# Fitting a nanobody to a mixed polar and nonpolar site on an archaeal reductase

A protein surface that mixes hydrocarbon with charge poses a chemical problem: a binder must cover the nonpolar groups without depriving the charged ones of water or a partner. The target here, 2,5-diamino-6-ribosylamino-4(3H)-pyrimidinone 5'-phosphate reductase from Methanomethylovorans, presented such a surface to a 122-residue nanobody. All structures and binding outcomes described here were computed rather than measured.

Target sequence: MEGIKVRMHNAISLDGSILHFEPDLRQFYQLSAVFNADMVLVGSNTAKTGIEMFYPAIPKEESADFIKPLDKSQHCLPWIIPDSKGILKDVLHVLRRYEHCRDIIVLLTEKTPVSYIKYLEEREYDHHVVGHDHVDLRKALELVSQRYGARTIVTDAGATLNCQLLEQRLVDEISLLVSPVIVGDISVNLFTKLHSPKGGLKLELVKQEVLENDCIWLLYRVRYEQ

Starting nanobody: EVQLVESGGRLVRTGGSLRLSCAASGFTFSSKTMGWFRQAPGKEREVVAAINGKGDVTWHADSVKGRFTISRDNAKNTVYLQMNSLKPEDTAVYYCAARASSERLKLDEIYWGQGTQVTVSS

Predicted starting complex, target first:
């Protein structure tokens, strides 16, 4: 994809888990801020899990939640969320209020329920149909480049979305904040859903840094085979 | 091209009332979130009120709630700010703003008018 760069950015345990350890969130967001991204590509399940983790009861919508935000800082980024099934219906206001979310662009398919489209329209969420049965991630990246001027995207996603991006050759860089923890047999590996070529997907080291609390930051460029 | 032209700013005494108008052109007015911002000398611009494209949902900053009312007339492509019970701290340049959500405009762009001066004297 010419003209747009996609970086995966994940906190992992030493053995590659995205769950079942306490990530260093301060350093995670500090590293994300150094990457000069225009938008965040957020997985719908990642977003839903985050809401459920921090909000045992979903706050009620208020009149401000039905109006496109005008007062959000230019220092936070808009979020792009593939959610063709509408699993975030009735909870998007939690995300829109979040200090690191400027606003939300929802990616839909031709199969998306009309009730979800009406929900989005009533609340002034940008939304676009890109794909028939599934969100077409390549077309989605082209759309956000053309319509929103995005040049650099960081992902905030789990194994499903990130592995789909990798398999479609849409990830340029992988940024990993490695914590000094072994999760073991309950590990949920970041790359567990990747169908890679024989010998694995090759990477080129761009940068490494030892950080506070025995964390290591690794930045790789992805090398796709011809 | 997008144009927002504010009018109605003037000098008023404390406790007075004033209505600001903003005429809009160059975009589909009825589909766009509109707002009023203000900027006092030496201060950052702040949002005062917002209204959705249909005009049936509004928001007002706590500092003006109960005193200011945003409204719109989609047939006239005009947004209004009714300002009652004015105080000296309401003295500022008031800006009309549009948040772009059309396919041709960036999500993050806010279009501004030239501003209209409101001065509230004791």
């Amino acid at each position: 994809m010419e003209g747009i760069k996609v970086r995966m950015h994940n906190a992992i345990s030493l053995d590659g888990s995205i769950l079942h350890f306490e990530p260093d969130l301060r350093q995670f967001y500090q590293l994300s801020a150094v990457f000069n991204a225009d938008m965040v590509l957020v997985g719908s399940n990642t977003a839903k899990t985050g809401i459920e983790m921090f909000y045992p009861a979903i706050p009620k919508e208020e009149s401000a939640d039905f109006i496109k935000p005008l007062d959000k800082s230019q220092h936070c980024l808009p979020w792009i969320i593939p959610d063709s099934k509408g699993i975030l219906k009735d909870v998007l206001h939690v995300l829109r209020r979040y200090e690191h979310c400027r606003d939300i662009i929802v990616l839909l398919t031709e199969k998306t329920p009309v009730s979800y489209i009406k929900y989005l329209e009533e609340r002034e969420y940008d939304h676009h149909v890109v794909g028939h049965d599934h969100v077409d991630l390549r077309k989605a990246l082209e759309l956000v480049s053309q319509r929103y001027g995005a040049r650099t995207i960081v992902t905030d996603a789990g194994a499903t979305l990130n592995c789909q991006l990798l398999e479609q050759r849409l990830v340029d860089e992988i940024s990993l904040l490695v914590s000094p923890v072994i999760v073991g047999d309950i590990s949920v590996n970041l790359f567990t859903k990747l169908h890679s070529p024989k010998g694995g997907l090759k990477l080129e080291l761009v940068k490494q840094e030892v950080l506070e609390n025995d964390c290591i930051w690794l930045l790789y460029r992805v090398r796709y085979e011809q | 091209e997008v144009q927002l032209v504010e009018s109605g700013g003037r000098l008023v005494r404390t406790g007075g009332s004033l209505r600001l108008s903003c005429a809009a052109s160059g975009f589909t007015f009825s589909s766009k979130t509109m707002g009023w911002f203000r900027q006092a000398p030496g201060k950052e611009r702040e949002v005062v009120a917002a209204i959705n494209g249909k005009g049936d949902v509004t928001w007002h900053a706590d500092s003006v709630k109960g005193r200011f009312t945003i409204s719109r007339d989609n047939a006239k492509n005009t947004v209004y700010l009714q300002m009652n019970s004015l105080k000296p701290e309401d003295t500022a340049v008031y800006y009309c703003a549009a948040r772009a959500s059309s396919e041709r405009l960036k999500l993050d762009e806010i279009y501004w008018g030239q501003g209209t001066q409101v001065t509230v004297s004791s």

The site spanned helices and loops, with the target's nonpolar Phe66, Ile67 and Leu70 alongside its charged Lys68, Arg102, Glu124 and Arg147. Each candidate was made from the best design so far, called the current lead, and compared with it.

## 1. T58I

Compared with the starting design, the binder carrying T58I showed a large loss of predicted affinity. Thr58, in the binder's CDR2 loop, had only grazed target Ser63 and Ile67, yet the mutant could not be placed reliably on the target. Such slight contacts did not explain the loss, although the threonine hydroxyl may have helped to shape the loop.

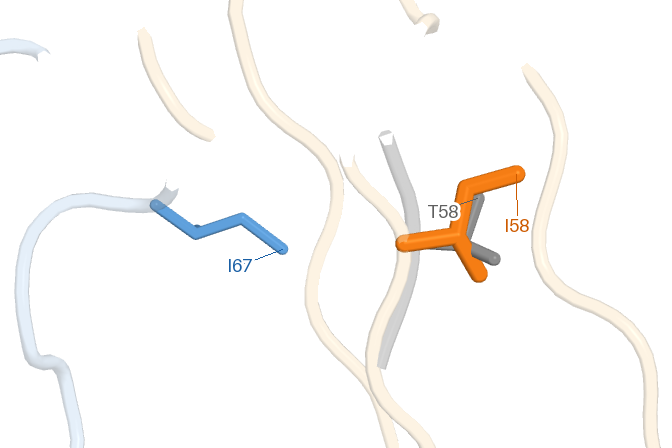
T58I is shown on the earlier design's pose near target Ile67, with the old side chain gray, the new one orange and the target residue blue. Dashes in these pictures mark polar contacts in a single prediction; only those that persist from model to model count as bonds in the text.

## 2. V57D

The V57D variant, also built from the starting design, was predicted to be a far weaker binder. Val57 in CDR2 had rested against target Phe66 and Ile67, whereas aspartate yielded no dependable model of the complex. A carboxylate is costly to remove from water, and these nonpolar side chains probably offered nothing in return.

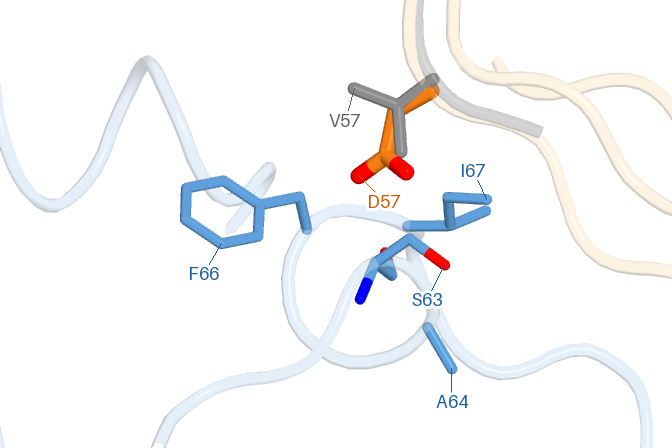
V57D is overlaid on the earlier pose with target Ser63, Ala64, Phe66 and Ile67.

## 3. T58N/D108S

Adding T58N/D108S was predicted to weaken binding. Asparagine replaced the lightly engaged CDR2 threonine, while serine removed the charge with which Asp108 in CDR3 had formed a salt bridge to target Arg102. The binding geometry became uncertain. Loss of the ion pair was a plausible cause, but this candidate could not separate the two mutations.

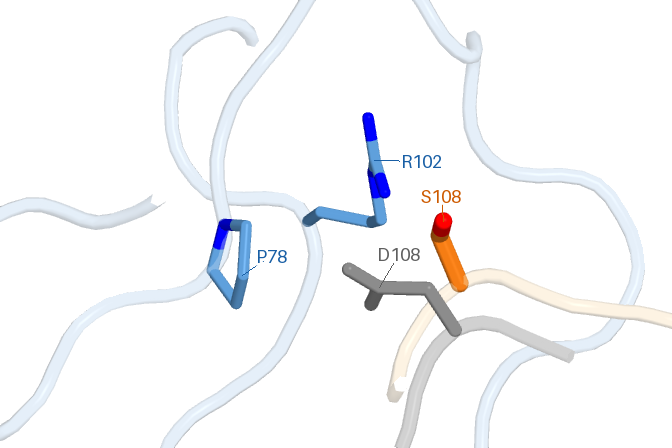
D108S is shown with target Pro78 and Arg102.

## 4. S101H/L107D

For S101H/L107D, the computed result was a roughly neutral change. In CDR3, Ser101 had lacked a steady partner, whereas histidine lay against target Lys68 and hydrogen-bonded to target Asp126. Binder Leu107 had contacted target Pro78 and Tyr148, but aspartate only brushed target Gln74. A gain and a loss may have cancelled, and neither mutation was kept.

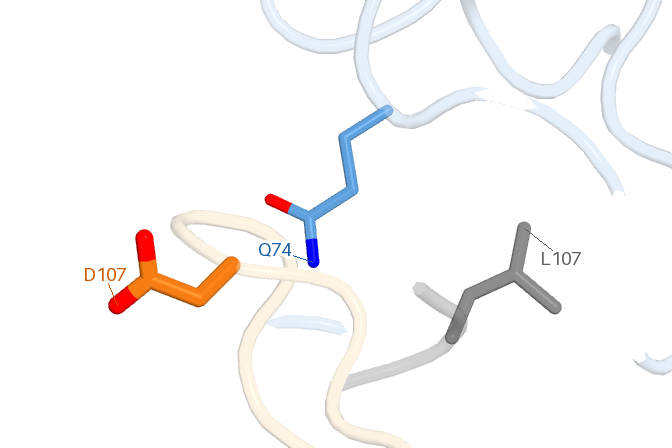
L107D is shown near target Gln74, with the earlier binder overlaid on the new pose.

## 5. T33N

Relative to the current lead, T33N produced much looser predicted binding. Thr33 in CDR1 had served both sides of the site's chemistry, fitting against target Ile67, Lys68 and Leu70 while hydrogen-bonding to target Glu124. With asparagine, no trustworthy arrangement emerged. An amide can also form hydrogen bonds, but it probably could not reproduce the fit of threonine's compact, branched side chain.

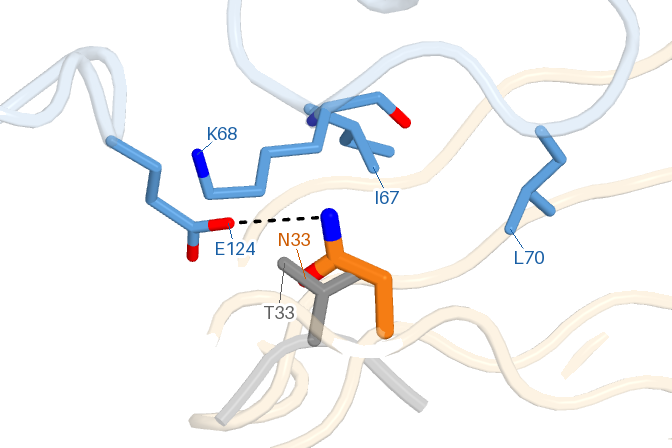
T33N is shown among target Ile67, Lys68, Leu70 and Glu124.

## 6. I51F

With I51F installed, the nanobody was modelled as a roughly equivalent binder. Both isoleucine and phenylalanine at this CDR2 position made only glancing contact with target Ile67, although neighboring binder Asn52 gained contact with that residue. The larger ring apparently added little to the interface, and the mutation was not carried forward.

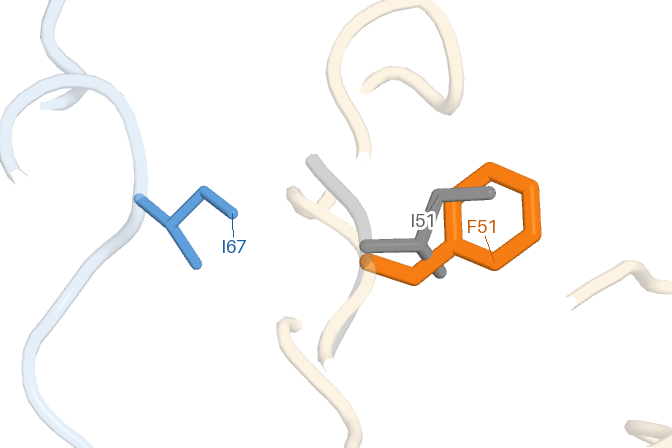
I51F is shown beside target Ile67.

## 7. D108G

Against the current lead, the binder carrying D108G showed a loss of predicted affinity. Glycine removed the CDR3 carboxylate that had paired with target Arg102, and the complex could no longer be modelled with confidence. Together with candidate 3, this suggested that the negative charge was useful, although glycine may also have loosened the loop.

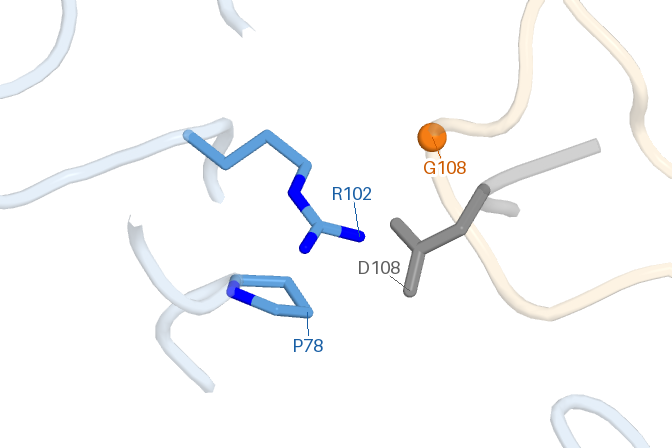
D108G is shown near target Pro78 and Arg102.

## 8. K106I

Built from the still unchanged starting design, the K106I variant was predicted to be the weaker binder. Lys106 in CDR3 had skimmed target Arg147 and Tyr148, and isoleucine kept only the marginal tyrosine contact. This small difference explained little. A flexible, charged side chain may simply have suited the edge of the interface better than a branched hydrocarbon.

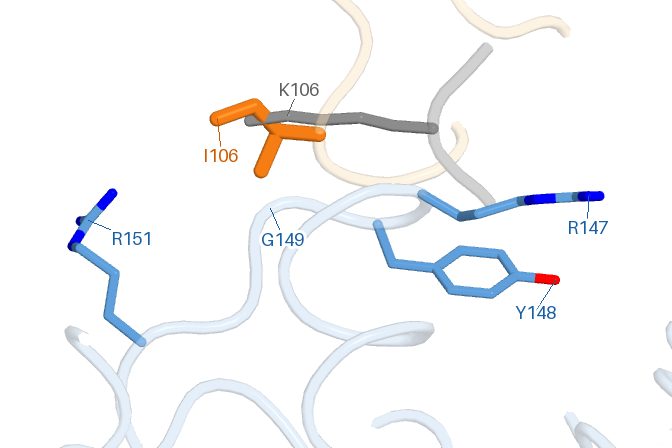
K106I is shown with target Arg147, Tyr148, Gly149 and Arg151.

## 9. G53R

Adding G53R was predicted to tighten binding. Gly53 in CDR2 had hydrogen-bonded to target Glu124 through its backbone. Arginine preserved that bond and also lay against the glutamate, while binder Ser102 gained contact with target Tyr148. A long, positive side chain beside an acidic residue plausibly improved both packing and electrostatics. This candidate became the current lead.

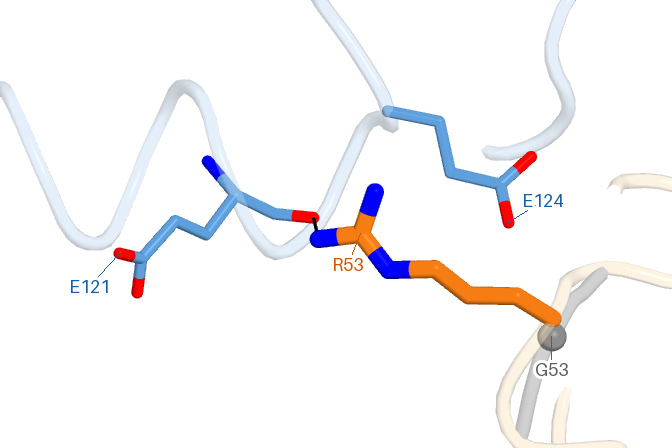
G53R is shown with target Glu121 and Glu124.

## 10. A100G/S101Y

For A100G/S101Y, the computed result was an improvement over the G53R lead. Glycine at CDR3 position 100 grazed target Lys68, as alanine had. Tyrosine at binder position 101 reached target Arg147, where serine had had no lasting contact, while binder Ser102 lost its contact with target Tyr148.

An aromatic ring offers a broad face to an arginine side chain, and glycine may have helped the loop to present it. Neither mutation was tested alone, so neither could take sole credit. Both were carried forward.

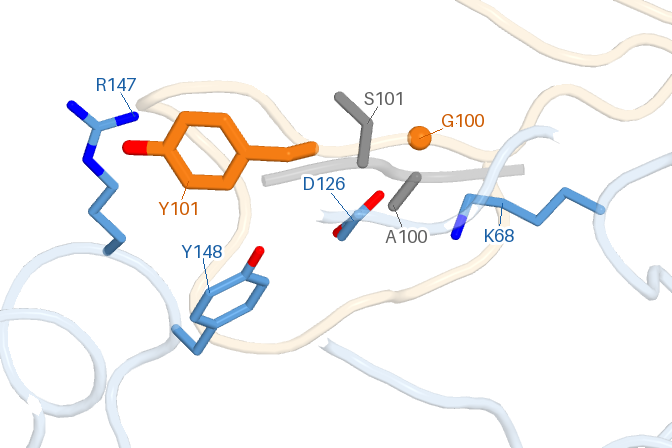
A100G/S101Y is shown with target Lys68, Asp126, Arg147 and Tyr148.

## 11. L107R

Relative to the current lead, L107R produced tighter predicted binding. Leu107 in CDR3 had rested on target Tyr148, with a hydrogen bond joining their backbones. Arginine merely brushed target Arg147, and binder Ile110 lost contact with target Leu70. However, binder Tyr101 gained a hydrogen bond to the backbone of target Arg147. The benefit may therefore have been indirect, arising from a repositioned loop. L107R joined the current lead.

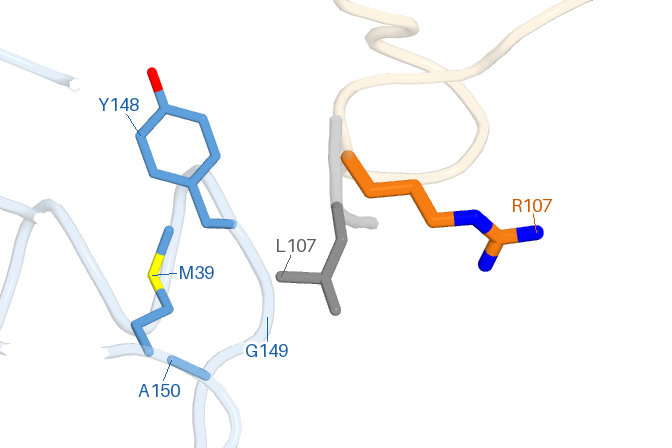
L107R is shown with target Met39, Tyr148, Gly149 and Ala150.

## 12. G100M/Y101F

With G100M/Y101F installed, the nanobody was modelled as an inferior binder. Phenylalanine kept the CDR3 ring against target Arg147 and Tyr148 but, lacking a hydroxyl, lost the hydrogen bond to the target backbone. Methionine found no steady partner where glycine had grazed target Lys68. That lysine also lost its contact with binder Arg99 and the salt bridge it had by then formed with binder Asp108. The missing hydroxyl, the added bulk or both could have been responsible, and the pair was set aside.

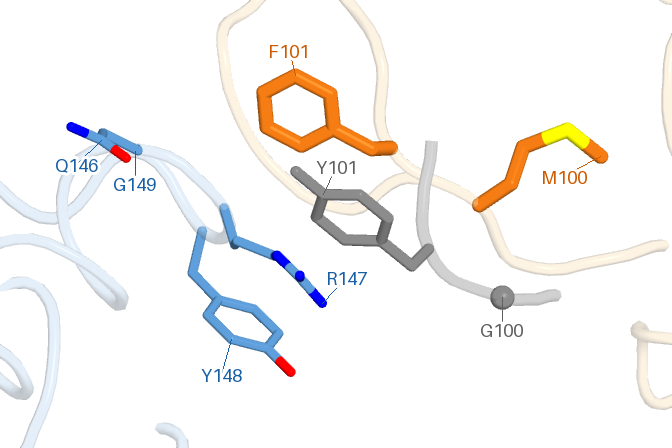
G100M/Y101F is shown with target Gln146, Arg147, Tyr148 and Gly149, with the earlier binder overlaid on the new pose.

## 13. Y101T

Compared with the current lead, the binder carrying Y101T showed a loss of computed affinity. Threonine at this CDR3 position still met target Tyr148 but lost both the packing and the backbone hydrogen bond at target Arg147. Binder Arg107 gained a salt bridge to target Asp38, and binder Ile110 returned to target Leu70, without making up the difference. Threonine was probably too short to place its hydroxyl where tyrosine had.

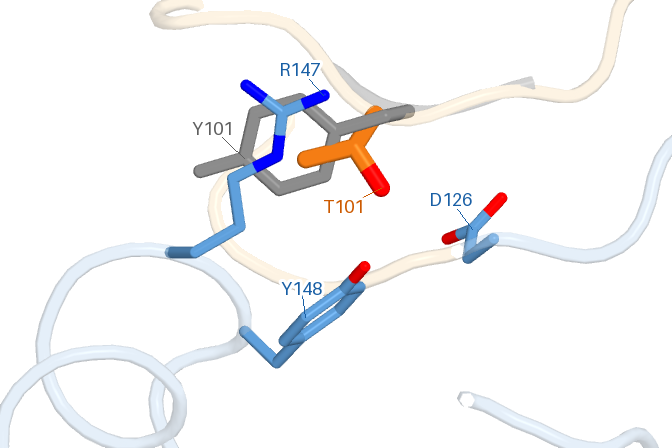
Y101T is shown with target Asp126, Arg147 and Tyr148.

## 14. N52K

The N52K variant was predicted to bind more weakly than the lead from which it was built. Asn52 in CDR2 had sat against target Glu124. Lysine retained that contact, reached target Phe66 and Ile67, and hydrogen-bonded to the backbone of target Glu122. The added contacts did not account for the result. Partly burying a positive charge next to binder Arg53 may have cost more than they supplied, and the mutation was not kept.

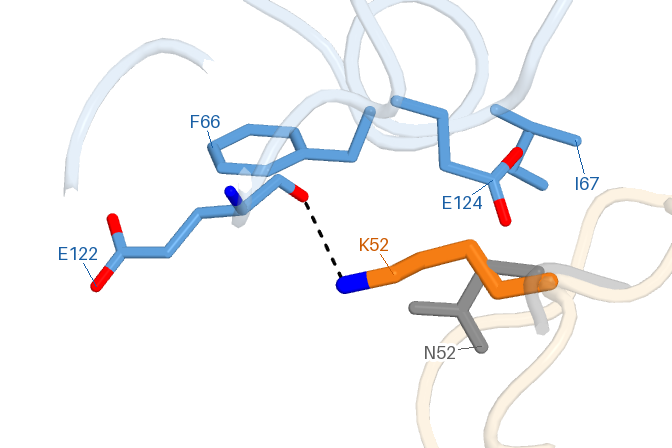
N52K is shown among target Phe66, Ile67, Glu122 and Glu124.

## What the target wanted from a binder

The best design overall was candidate 11, carrying G53R/A100G/S101Y/L107R. Its predicted binding was far better than that of the starting nanobody, and its interface was modelled with confidence.

Final nanobody: EVQLVESGGRLVRTGGSLRLSCAASGFTFSSKTMGWFRQAPGKEREVVAAINRKGDVTWHADSVKGRFTISRDNAKNTVYLQMNSLKPEDTAVYYCAARGYSERLKRDEIYWGQGTQVTVSS

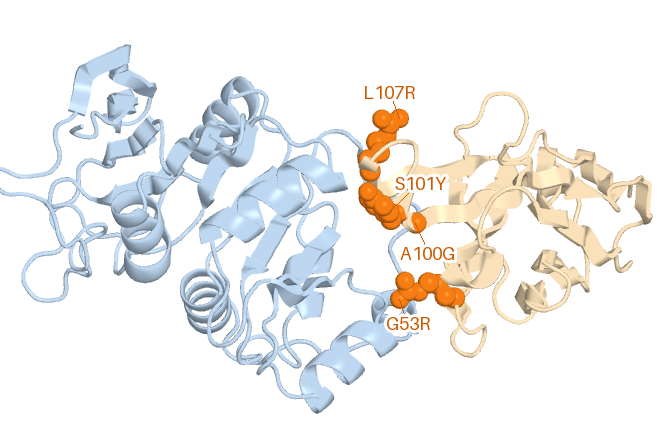
The whole final complex is shown with the target pale blue, the binder pale orange and the side chains that differ from the start as orange spheres.

The predictions favored nonpolar contact along the target's Phe66, Ile67 and Leu70, supplied by binder Phe37, Ala50 and Val57. They also favored a compact threonine at binder position 33, which shared target Glu124 with a neutral Asn52 and a positive Arg53 from CDR2.

In CDR3, the preferred combination was glycine at 100 and tyrosine at 101, whose ring and hydroxyl appeared well matched to target Arg147. Lysine was favored at binder position 106 and arginine at 107, though direct contacts did little to explain either preference. Binder position 108 did best as an acid, paired with target Arg102 at the start and target Lys68 at the end.

The predictions argued against an acid at binder position 57, asparagine at 33, lysine at 52, isoleucine at 58 or 106, a short side chain at 101, and removal of the charge at 108. Overall, they favored side chains matched to the local chemistry over those that merely touched more of the target.